The target was the very short patch repair endonuclease from the Parcubacteria group.

Target sequence: MVDRINIKQRSRNMAAIHSSGNVTTELNLVRFFRKEGISHWRRHQKIFNVRPDFIFPKQRVVIFVHGCFWHGCKLHRSIPKTNVKFWREKINGNKKRDIAVLRKIKHFGWKPLIVWEHGIKKYPEDVIKKIKKALN

Starting minibinder sequence: MTDAELEARDNGTTLEQVRASNRYSAAKSKVKRAEFRAMQSAFRQARALIRAGSPGAKRALKRLNRRFPRVSRELDRQKAEVDEAHDNN

Computed backbone of the complex, before any changes:
Amino acid sequence: MVDRINIKQRSRNMAAIHSSGNVTTELNLVRFFRKEGISHWRRHQKIFNVRPDFIFPKQRVVIFVHGCFWHGCKLHRSIPKTNVKFWREKINGNKKRDIAVLRKIKHFGWKPLIVWEHGIKKYPEDVIKKIKKALN
Amino acid sequence: MTDAELEARDNGTTLEQVRASNRYSAAKSKVKRAEFRAMQSAFRQARALIRAGSPGAKRALKRLNRRFPRVSRELDRQKAEVDEAHDNN
């Protein structure tokens, strides 16, 4: 496994991020919910002093949509070789906040789900299956 | 019907709440793009400073990160609009 991103692959990865600027990954998930008949959810409402991307009050489920780079996805984590300490600290800070948020949600008896942007883009059927299982 | 109107109907929320959420999502995307552009610029600056043997690459990254408070303020504004839309309903 090459841990270095060449210029062509880096350019393609970054273009994919930029091309999604007008159509967010969150809106893609909204479209999937509609296709699957998943309703009675809310977006971005503050609960327990946190702001989940999606909230299912009846099932007490919340969903956080995480970007692979900024939240340290284990499968797609790529830390730029230049200034590794700086980027590692920034990503680790995000991961610490993520852990605290998940613990708070669980403390109040709710089930938090993390849904990764790469999953919504590349494996939407698996993402929807995971969500449906949590809503049962 | 628009996508926003369908979402509001299907979830029993208001069109105002949905539109505020869409603006918040767009603001989050702007922050991600701004931070990504800072990363690209930091790559270029860090390469130059590393070739010169300077520790200044970290300072350059800090300076570039300070360029995005304007985008961060817009995100905070959109968070407030989402909260207001919920509080008014």

All structures and binding effects described here were computed by a prediction model, not measured in a laboratory.

F43L/K58N/K79Y was predicted to weaken binding relative to the starting design, which served as the template. In binder helix 2, F43 had rested on target T82, whereas leucine lay against target N83 and W87. In helix 3, position 58 made no lasting contact with either side chain, and tyrosine gave up the packing of K79 on target R51. Binder V82 and H86 also left target H44 and Q45, so a loosened end of helix 3 may have been the cost.

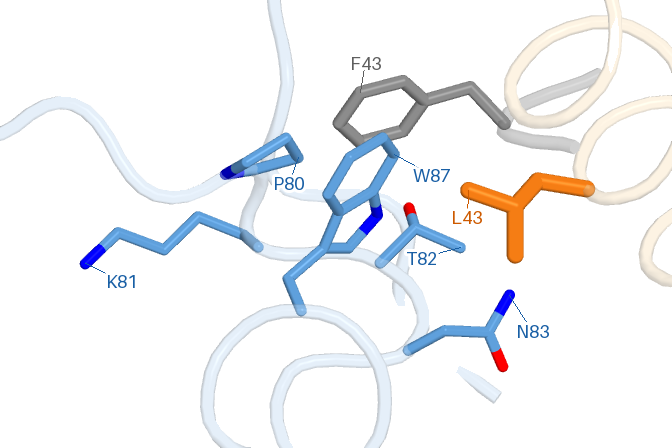
F43L beside target T82, N83 and W87, with the old side chain in gray, the new one in orange and target residues in blue. These views use one predicted model apiece and draw its polar contacts as dashes; the text goes by what most predictions agree on, which may be fewer bonds.

The variant E7G/A46F/V82I was predicted to be strongly deleterious, and it could not be placed reliably on the target. In the template, binder E7 in helix 1 lay on target W41 and formed a salt bridge with target R43, A46 grazed target N83, and V82 touched target H44. Glycine removes the charge and favors helices poorly, while phenylalanine needs far more room than alanine. Either could have contributed.

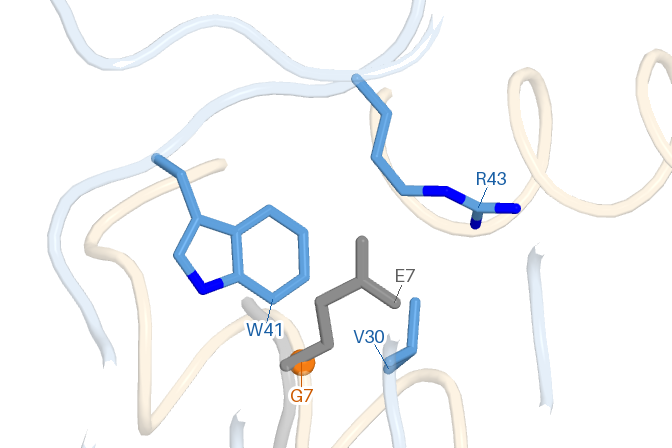
E7G near target V30, W41 and R43, with the variant laid onto the earlier design's pose.

On its own, K79I was predicted to be harmful. The long binder lysine had packed against target R51, but isoleucine only brushed it, and the binder shifted. Since tyrosine had also failed to hold this contact, the reach and flexibility of lysine probably suited the position better than a more rigid, uncharged group.

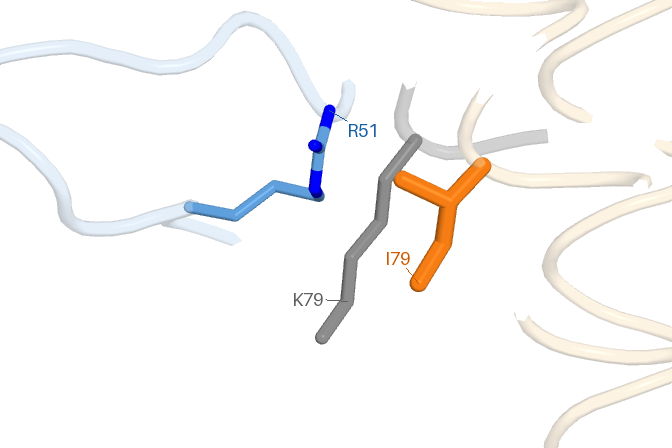
K79I shown with target R51.

Weaker binding was predicted for E7N/F36L/L61Y, whose placement on the target was uncertain. Asparagine could not reproduce the salt bridge from binder E7 to target R43. Leucine replaced the ring that binder F36 had set against target M14 and H18, and tyrosine enlarged position 61, at the fringe of target N83. The lost charge was a plausible cause, though it was not tested alone.

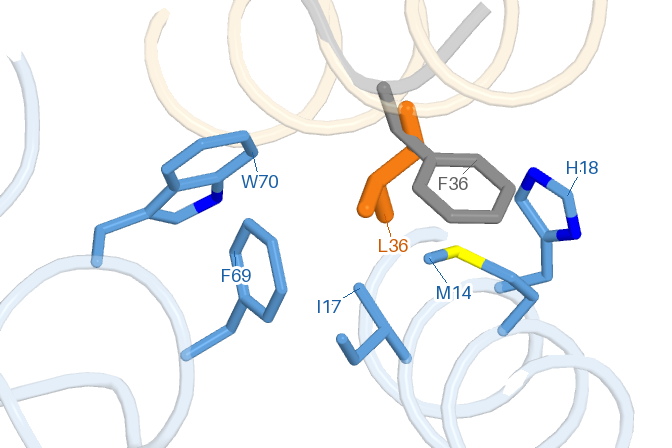
F36L among target M14, H18, F69 and W70.

E7A/T13K/K28R was predicted to weaken binding greatly and gave no dependable model of the complex. Once more, binder position 7 lost its acid. Loop residue T13, which had skimmed target R42, became a lysine that might repel it. Binder K28 had formed salt bridges with target E26 and D53, and arginine kept that charge in a bulkier form. The template stayed unchanged.

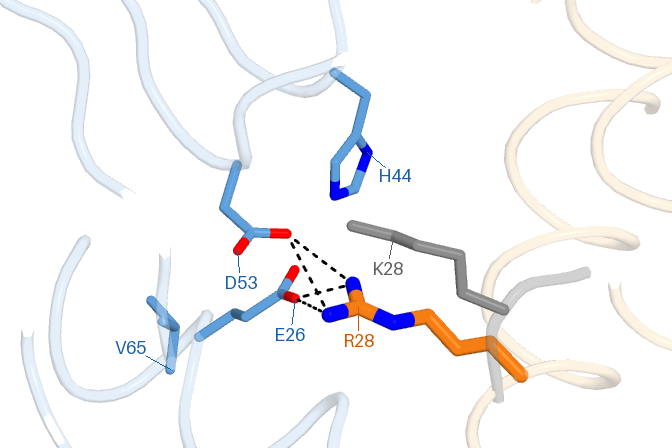
K28R with target E26, H44 and D53.

The combination S29T/R33K/A57L was predicted to be neutral and was not retained. In binder helix 2, S29 had only just reached target G21, while threonine made a hydrogen bond to the backbone of target V23. K33 brushed target S19, where arginine had held no stable contact, and position 57 stayed clear of the target. These conservative or remote changes seemed to be tolerated, but the new hydrogen bond brought no net gain.

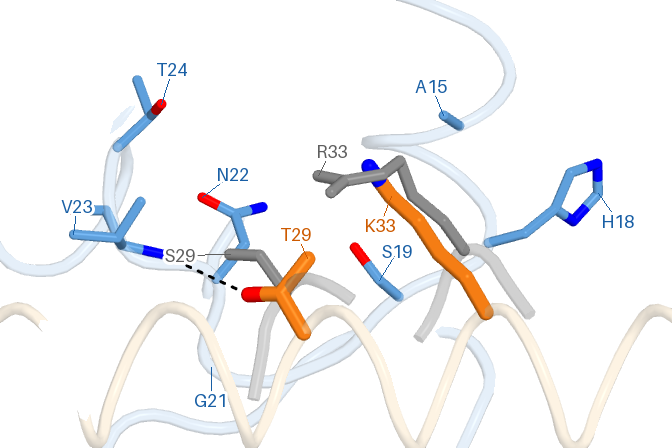
S29T and R33K near target S19, G21, V23 and T24.

For E7D/S21V/S25M, the predicted effect was very harmful, and no reliable arrangement emerged. Aspartate shortened binder residue 7 but kept its charge. The other mutations removed hydroxyl groups from helix 2, where binder S21 had hydrogen bonded to target H44, and S25 to target E26 and R43. Hydrophobic side chains cannot replace such bonds and may have crowded this polar patch.

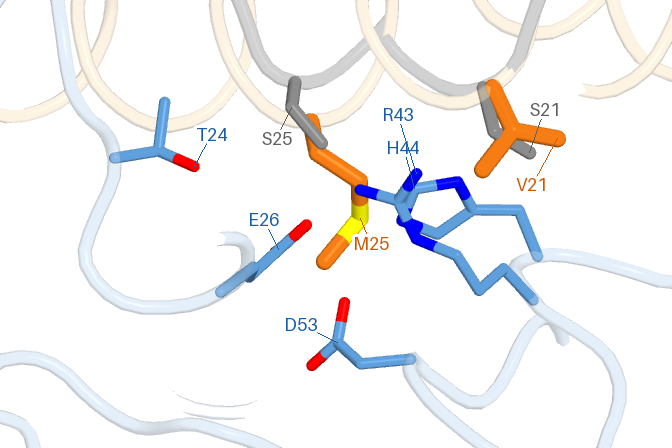
S25M and S21V near target E26, R43 and H44, with the variant laid onto the earlier design's pose.

L6A/S21L/E35M was predicted to be deleterious. Binder A6 still touched target R34, as leucine had. L21 kept the packing on target R43 and H44 but lacked the serine's hydrogen bond, and M35 exchanged a salt bridge with target K90 for packing on target W70. New hydrogen bonds, from binder S25 to target H44 and from binder H86 to the backbone of target R43, apparently did not make up the difference.

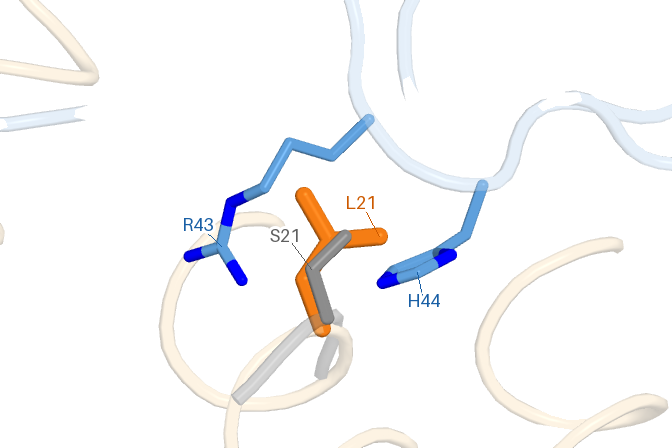
S21L against target R43 and H44.

The single mutation V18F was predicted to weaken binding severely, leaving the binder's position unresolved. Valine in binder helix 2 had made only glancing contact with target R43, so lost contacts did not explain the result. Perhaps the ring had no room beside this arginine, which binder E7, S21, N22 and S25 all engaged, or perhaps it disturbed the binder's own fold.

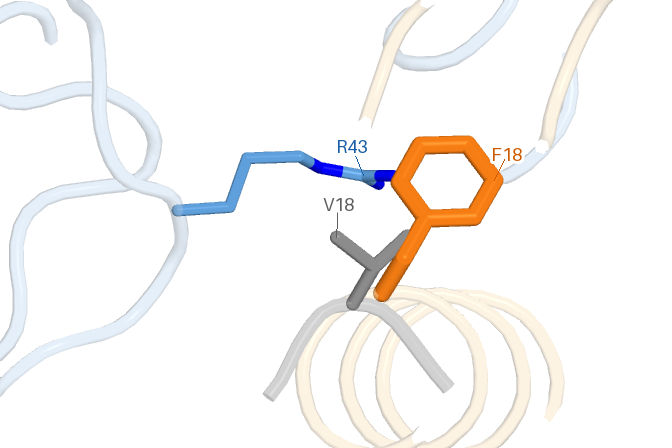
V18F next to target R43.

L6D/S25D/K79W was predicted to be highly deleterious, with no trustworthy complex to inspect. Binder L6 had packed on target R34 and K79 on target R51, and both were replaced by very different side chains. S25D put a carboxylate where a hydroxyl had bonded to target E26. Repulsion between these acids was plausible, but the mutations could not be judged separately.

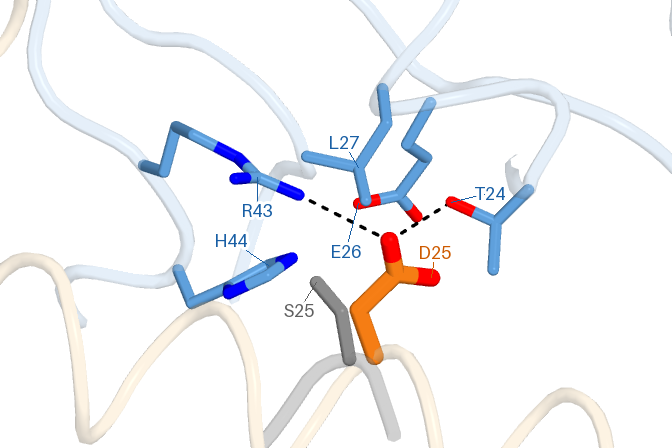
S25D near target T24, E26, R43 and H44.

E7D/T13I/F43Q was predicted to strengthen binding and became the template. Binder D7 stayed on target W41 but formed its salt bridge with target R34 instead of R43. Isoleucine turned the marginal contact of binder loop residue 13 into packing on target W41 and R42, and Q43 lay on target P80, where phenylalanine had used T82. Binder D3 gained packing on target R34 and N11 on target S39, while L6 left R34.

No single mutation could be credited, although a snugger fit around target W41 was a reasonable explanation. Aspartate was evidently acceptable at position 7, which cast suspicion on the serine replacements in E7D/S21V/S25M.

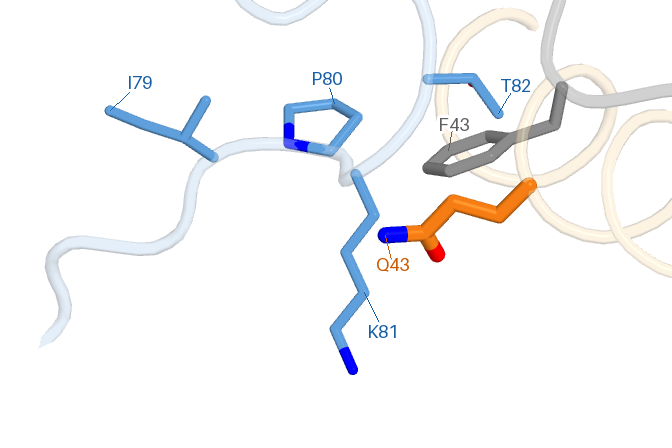
F43Q beside target I79, P80, K81 and T82.

A large loss of binding was predicted for S29P, and its complex could not be modelled with confidence. Binder S29 had scarcely reached target T24, and threonine had been tolerated here earlier. Proline lacks the backbone hydrogen that a helix needs, so the damage probably came from distorting helix 2, which carried much of the interface.

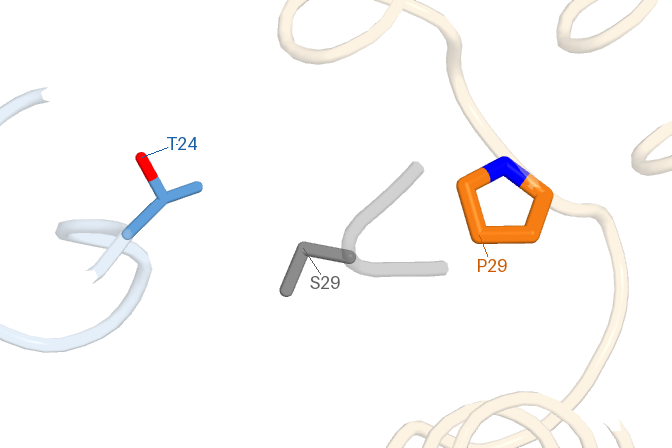
S29P near target T24, with the variant laid onto the earlier design's pose.

The variant A57S/P69G/L75Q was predicted to be beneficial, and all three mutations were carried forward. They lay in binder helix 3, and none of the original residues had a lasting target contact. Afterwards only G69 so much as brushed the target, at F86. Elsewhere, binder Q43 gained packing and hydrogen bonding with target T82, and F36 gained packing on target H18, while K28 lost its salt bridges and V82 left target H44. Removing a proline may have let helix 3 settle differently, but that mutation was not isolated.

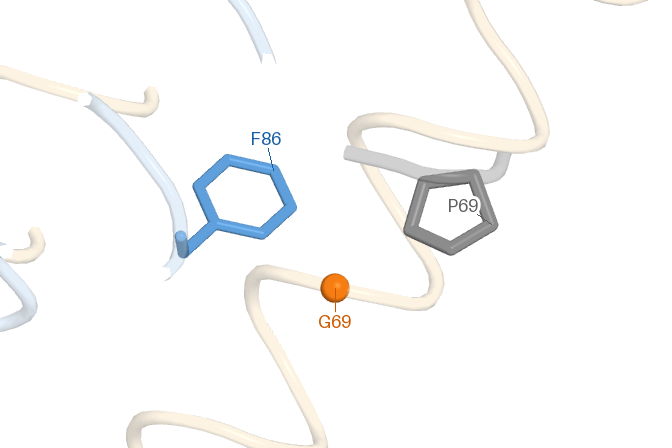
P69G near target F86, with the old binder laid onto the new pose.

Q43F/N65E/F68Y was predicted to be harmless but no improvement, so the template was kept. The binder shifted, and its residue 43 traded hydrogen bonds with target T82 for hydrophobic packing on target L75, I79 and W87. Binder residue 65 moved from target N83 to F86, and Y68 added target K90 to the F86 and W87 contacts of phenylalanine. This region seemed able to accept either polar or aromatic solutions.

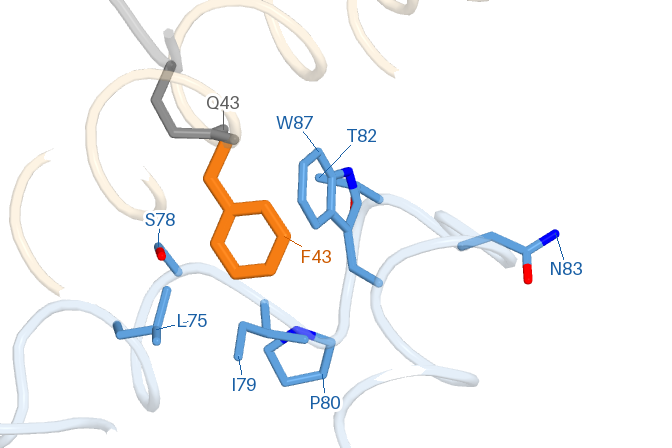
Q43F among target L75, I79, P80, T82 and W87.

The predicted effect of R47I was neutral. Arginine in binder helix 2 had just reached target K81 and T82, and isoleucine made no persistent contact. The binder moved, losing the packing of F36 on target H18 and some of the Q43 contacts with target T82. Neither the arginine nor those contacts appeared essential, and the mutation was left out.

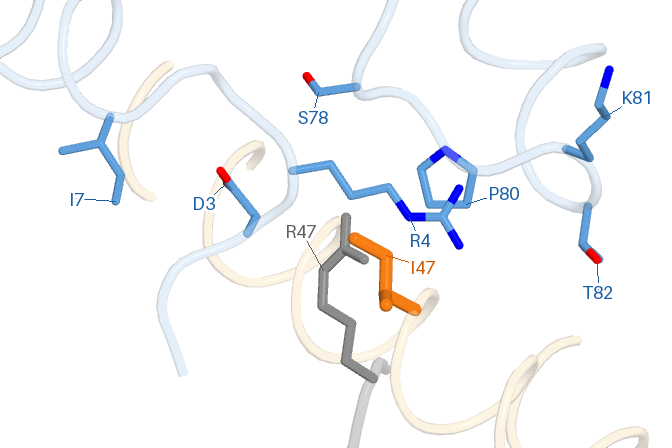
R47I near target P80, K81 and T82.

F36L, now tested alone, was predicted to be neutral and was not adopted. The binder's ring had packed on target H18, F69 and W70, whereas leucine only grazed F69 and W70. Binder Q43 loosened from target T82, and binder D83 lost its salt bridge with target R51. The contacts did not explain why this cost so little. The result hinted that the other mutations had harmed E7N/F36L/L61Y, although the template had since changed.

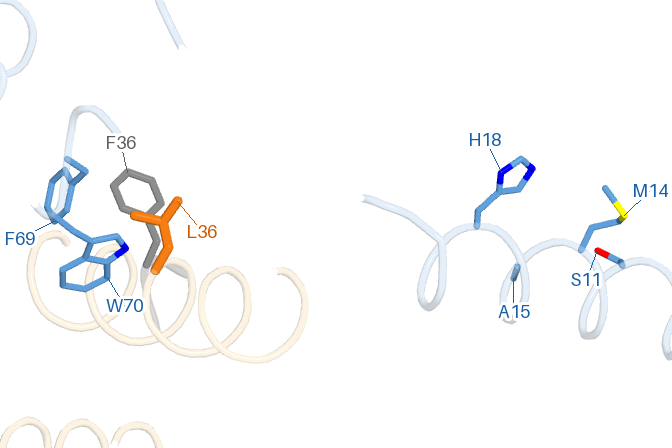
F36L with target M14, H18, F69 and W70.

F68Q was predicted to be helpful and entered the template. Glutamine in binder helix 3 kept the packing that phenylalanine had made on target F86 and W87. Binder Q43 gained a hydrogen bond to the backbone of target K81, while F36 left target H18 and D83 lost its salt bridge with target R51. A slimmer, more flexible side chain may have covered the target's rings while allowing helix 2 to sit better against the nearby loop.

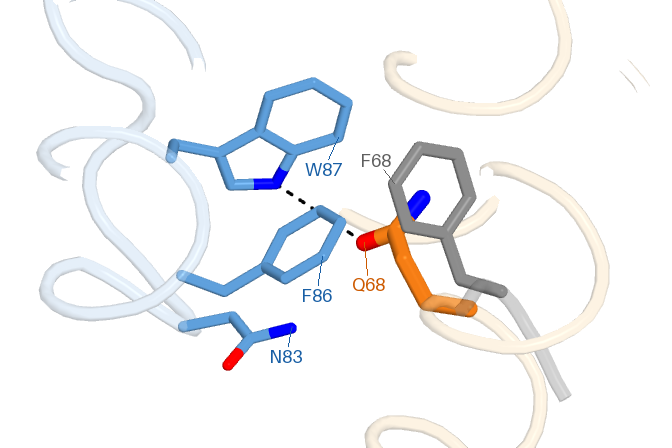
F68Q against target N83, F86 and W87.

Despite reversing a charge, E35R was predicted to be harmless, though not helpful enough to keep. Binder residue 35 still packed on target W70, but its salt bridge with target K90 became a close approach of like charges. In the shifted complex, binder K28 regained its salt bridges with target E26 and D53, and K32 packed on W70. Binder F36, I50 and Q68 lost contact with target W70, T82 and F86, respectively. Gains and losses may have cancelled.

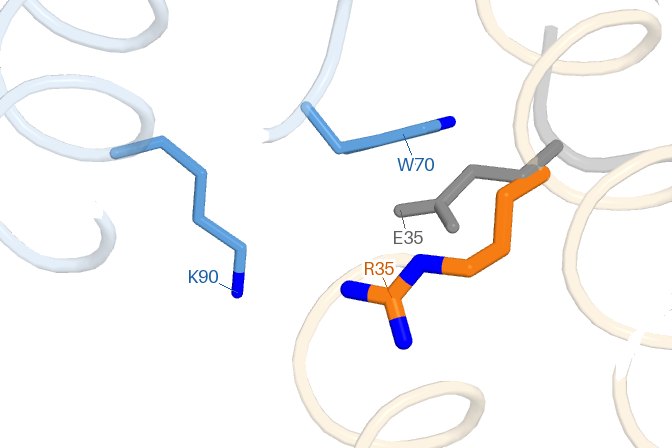
E35R beside target W70 and K90.

N11V/S25D/K32V was predicted to be very harmful and yielded no reliable placement. Binder N11 had nestled against target S39, H40 and W41, hydrogen bonding to the backbone of H40 and W41, which a valine side chain cannot do. S25D again brought an acid near target E26, and K32V shortened a residue that had just touched target W70. The loss of the asparagine and the added acid were both credible causes.

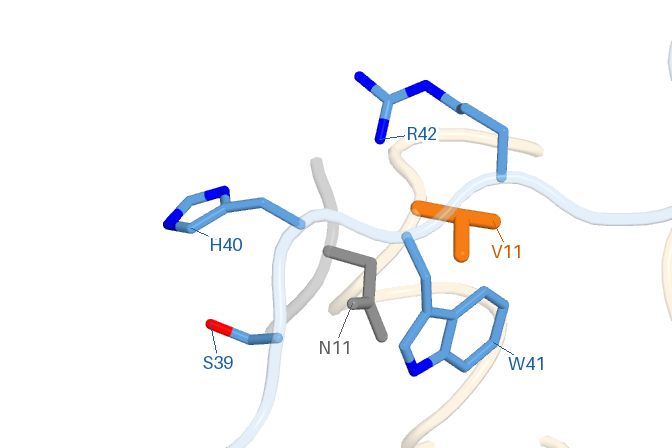
N11V near target S39, H40, W41 and R42, with the variant laid onto the earlier design's pose.

The best design therefore carried E7D/T13I/F43Q/A57S/F68Q/P69G/L75Q. It was predicted to bind far more strongly than the starting design, with a confidently modelled interface.

Final minibinder sequence: MTDAELDARDNGITLEQVRASNRYSAAKSKVKRAEFRAMQSAQRQARALIRAGSPGSKRALKRLNRRQGRVSREQDRQKAEVDEAHDNN

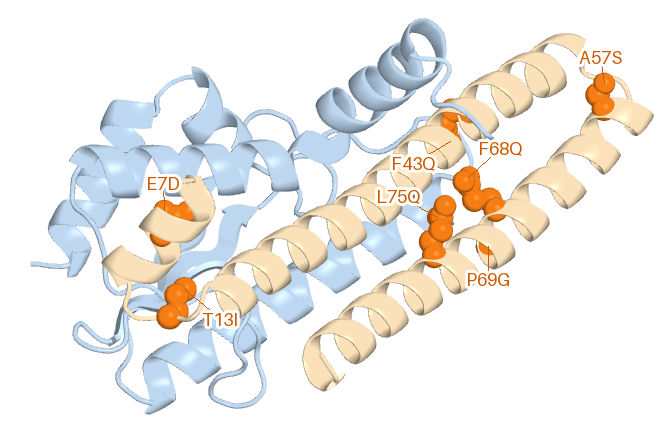
The whole final complex, with the target in pale blue, the binder in pale orange and side chains that differ from the start as orange spheres.

The predictions favored a binder that held the target at two main regions. Around target R34 and the S39 to H44 loop, they favored acids at binder positions 3 and 7, a hydrogen-bonding asparagine at 11 and a hydrophobic side chain at 13. Small polar residues at binder positions 21, 22 and 25 suited the surroundings of target R43 and H44. Most of these preferences were inferred from contacts and combined mutations.

At the other region, binder E35, F36 and M39 covered a surface formed by target F69, W70, P80 and W87, though positions 35 and 36 tolerated substitution. Binder Q43 hydrogen bonded to target K81 and T82, and glutamine was preferred to phenylalanine at 68, against target F86 and W87. Acids complemented the target's basic residues, with binder E35 and D76 meeting target K90, and binder D87 meeting target K46 and R51.

The clearest things to avoid, each predicted to be harmful alone, were phenylalanine at binder position 18, proline at 29 and isoleucine at 79. Variants that removed the acid at 7, made 21 hydrophobic or placed aspartate at 25 also fared poorly, always alongside other mutations. Overall, the predictions favored intact helices and well-fitted polar contacts over added hydrophobic bulk.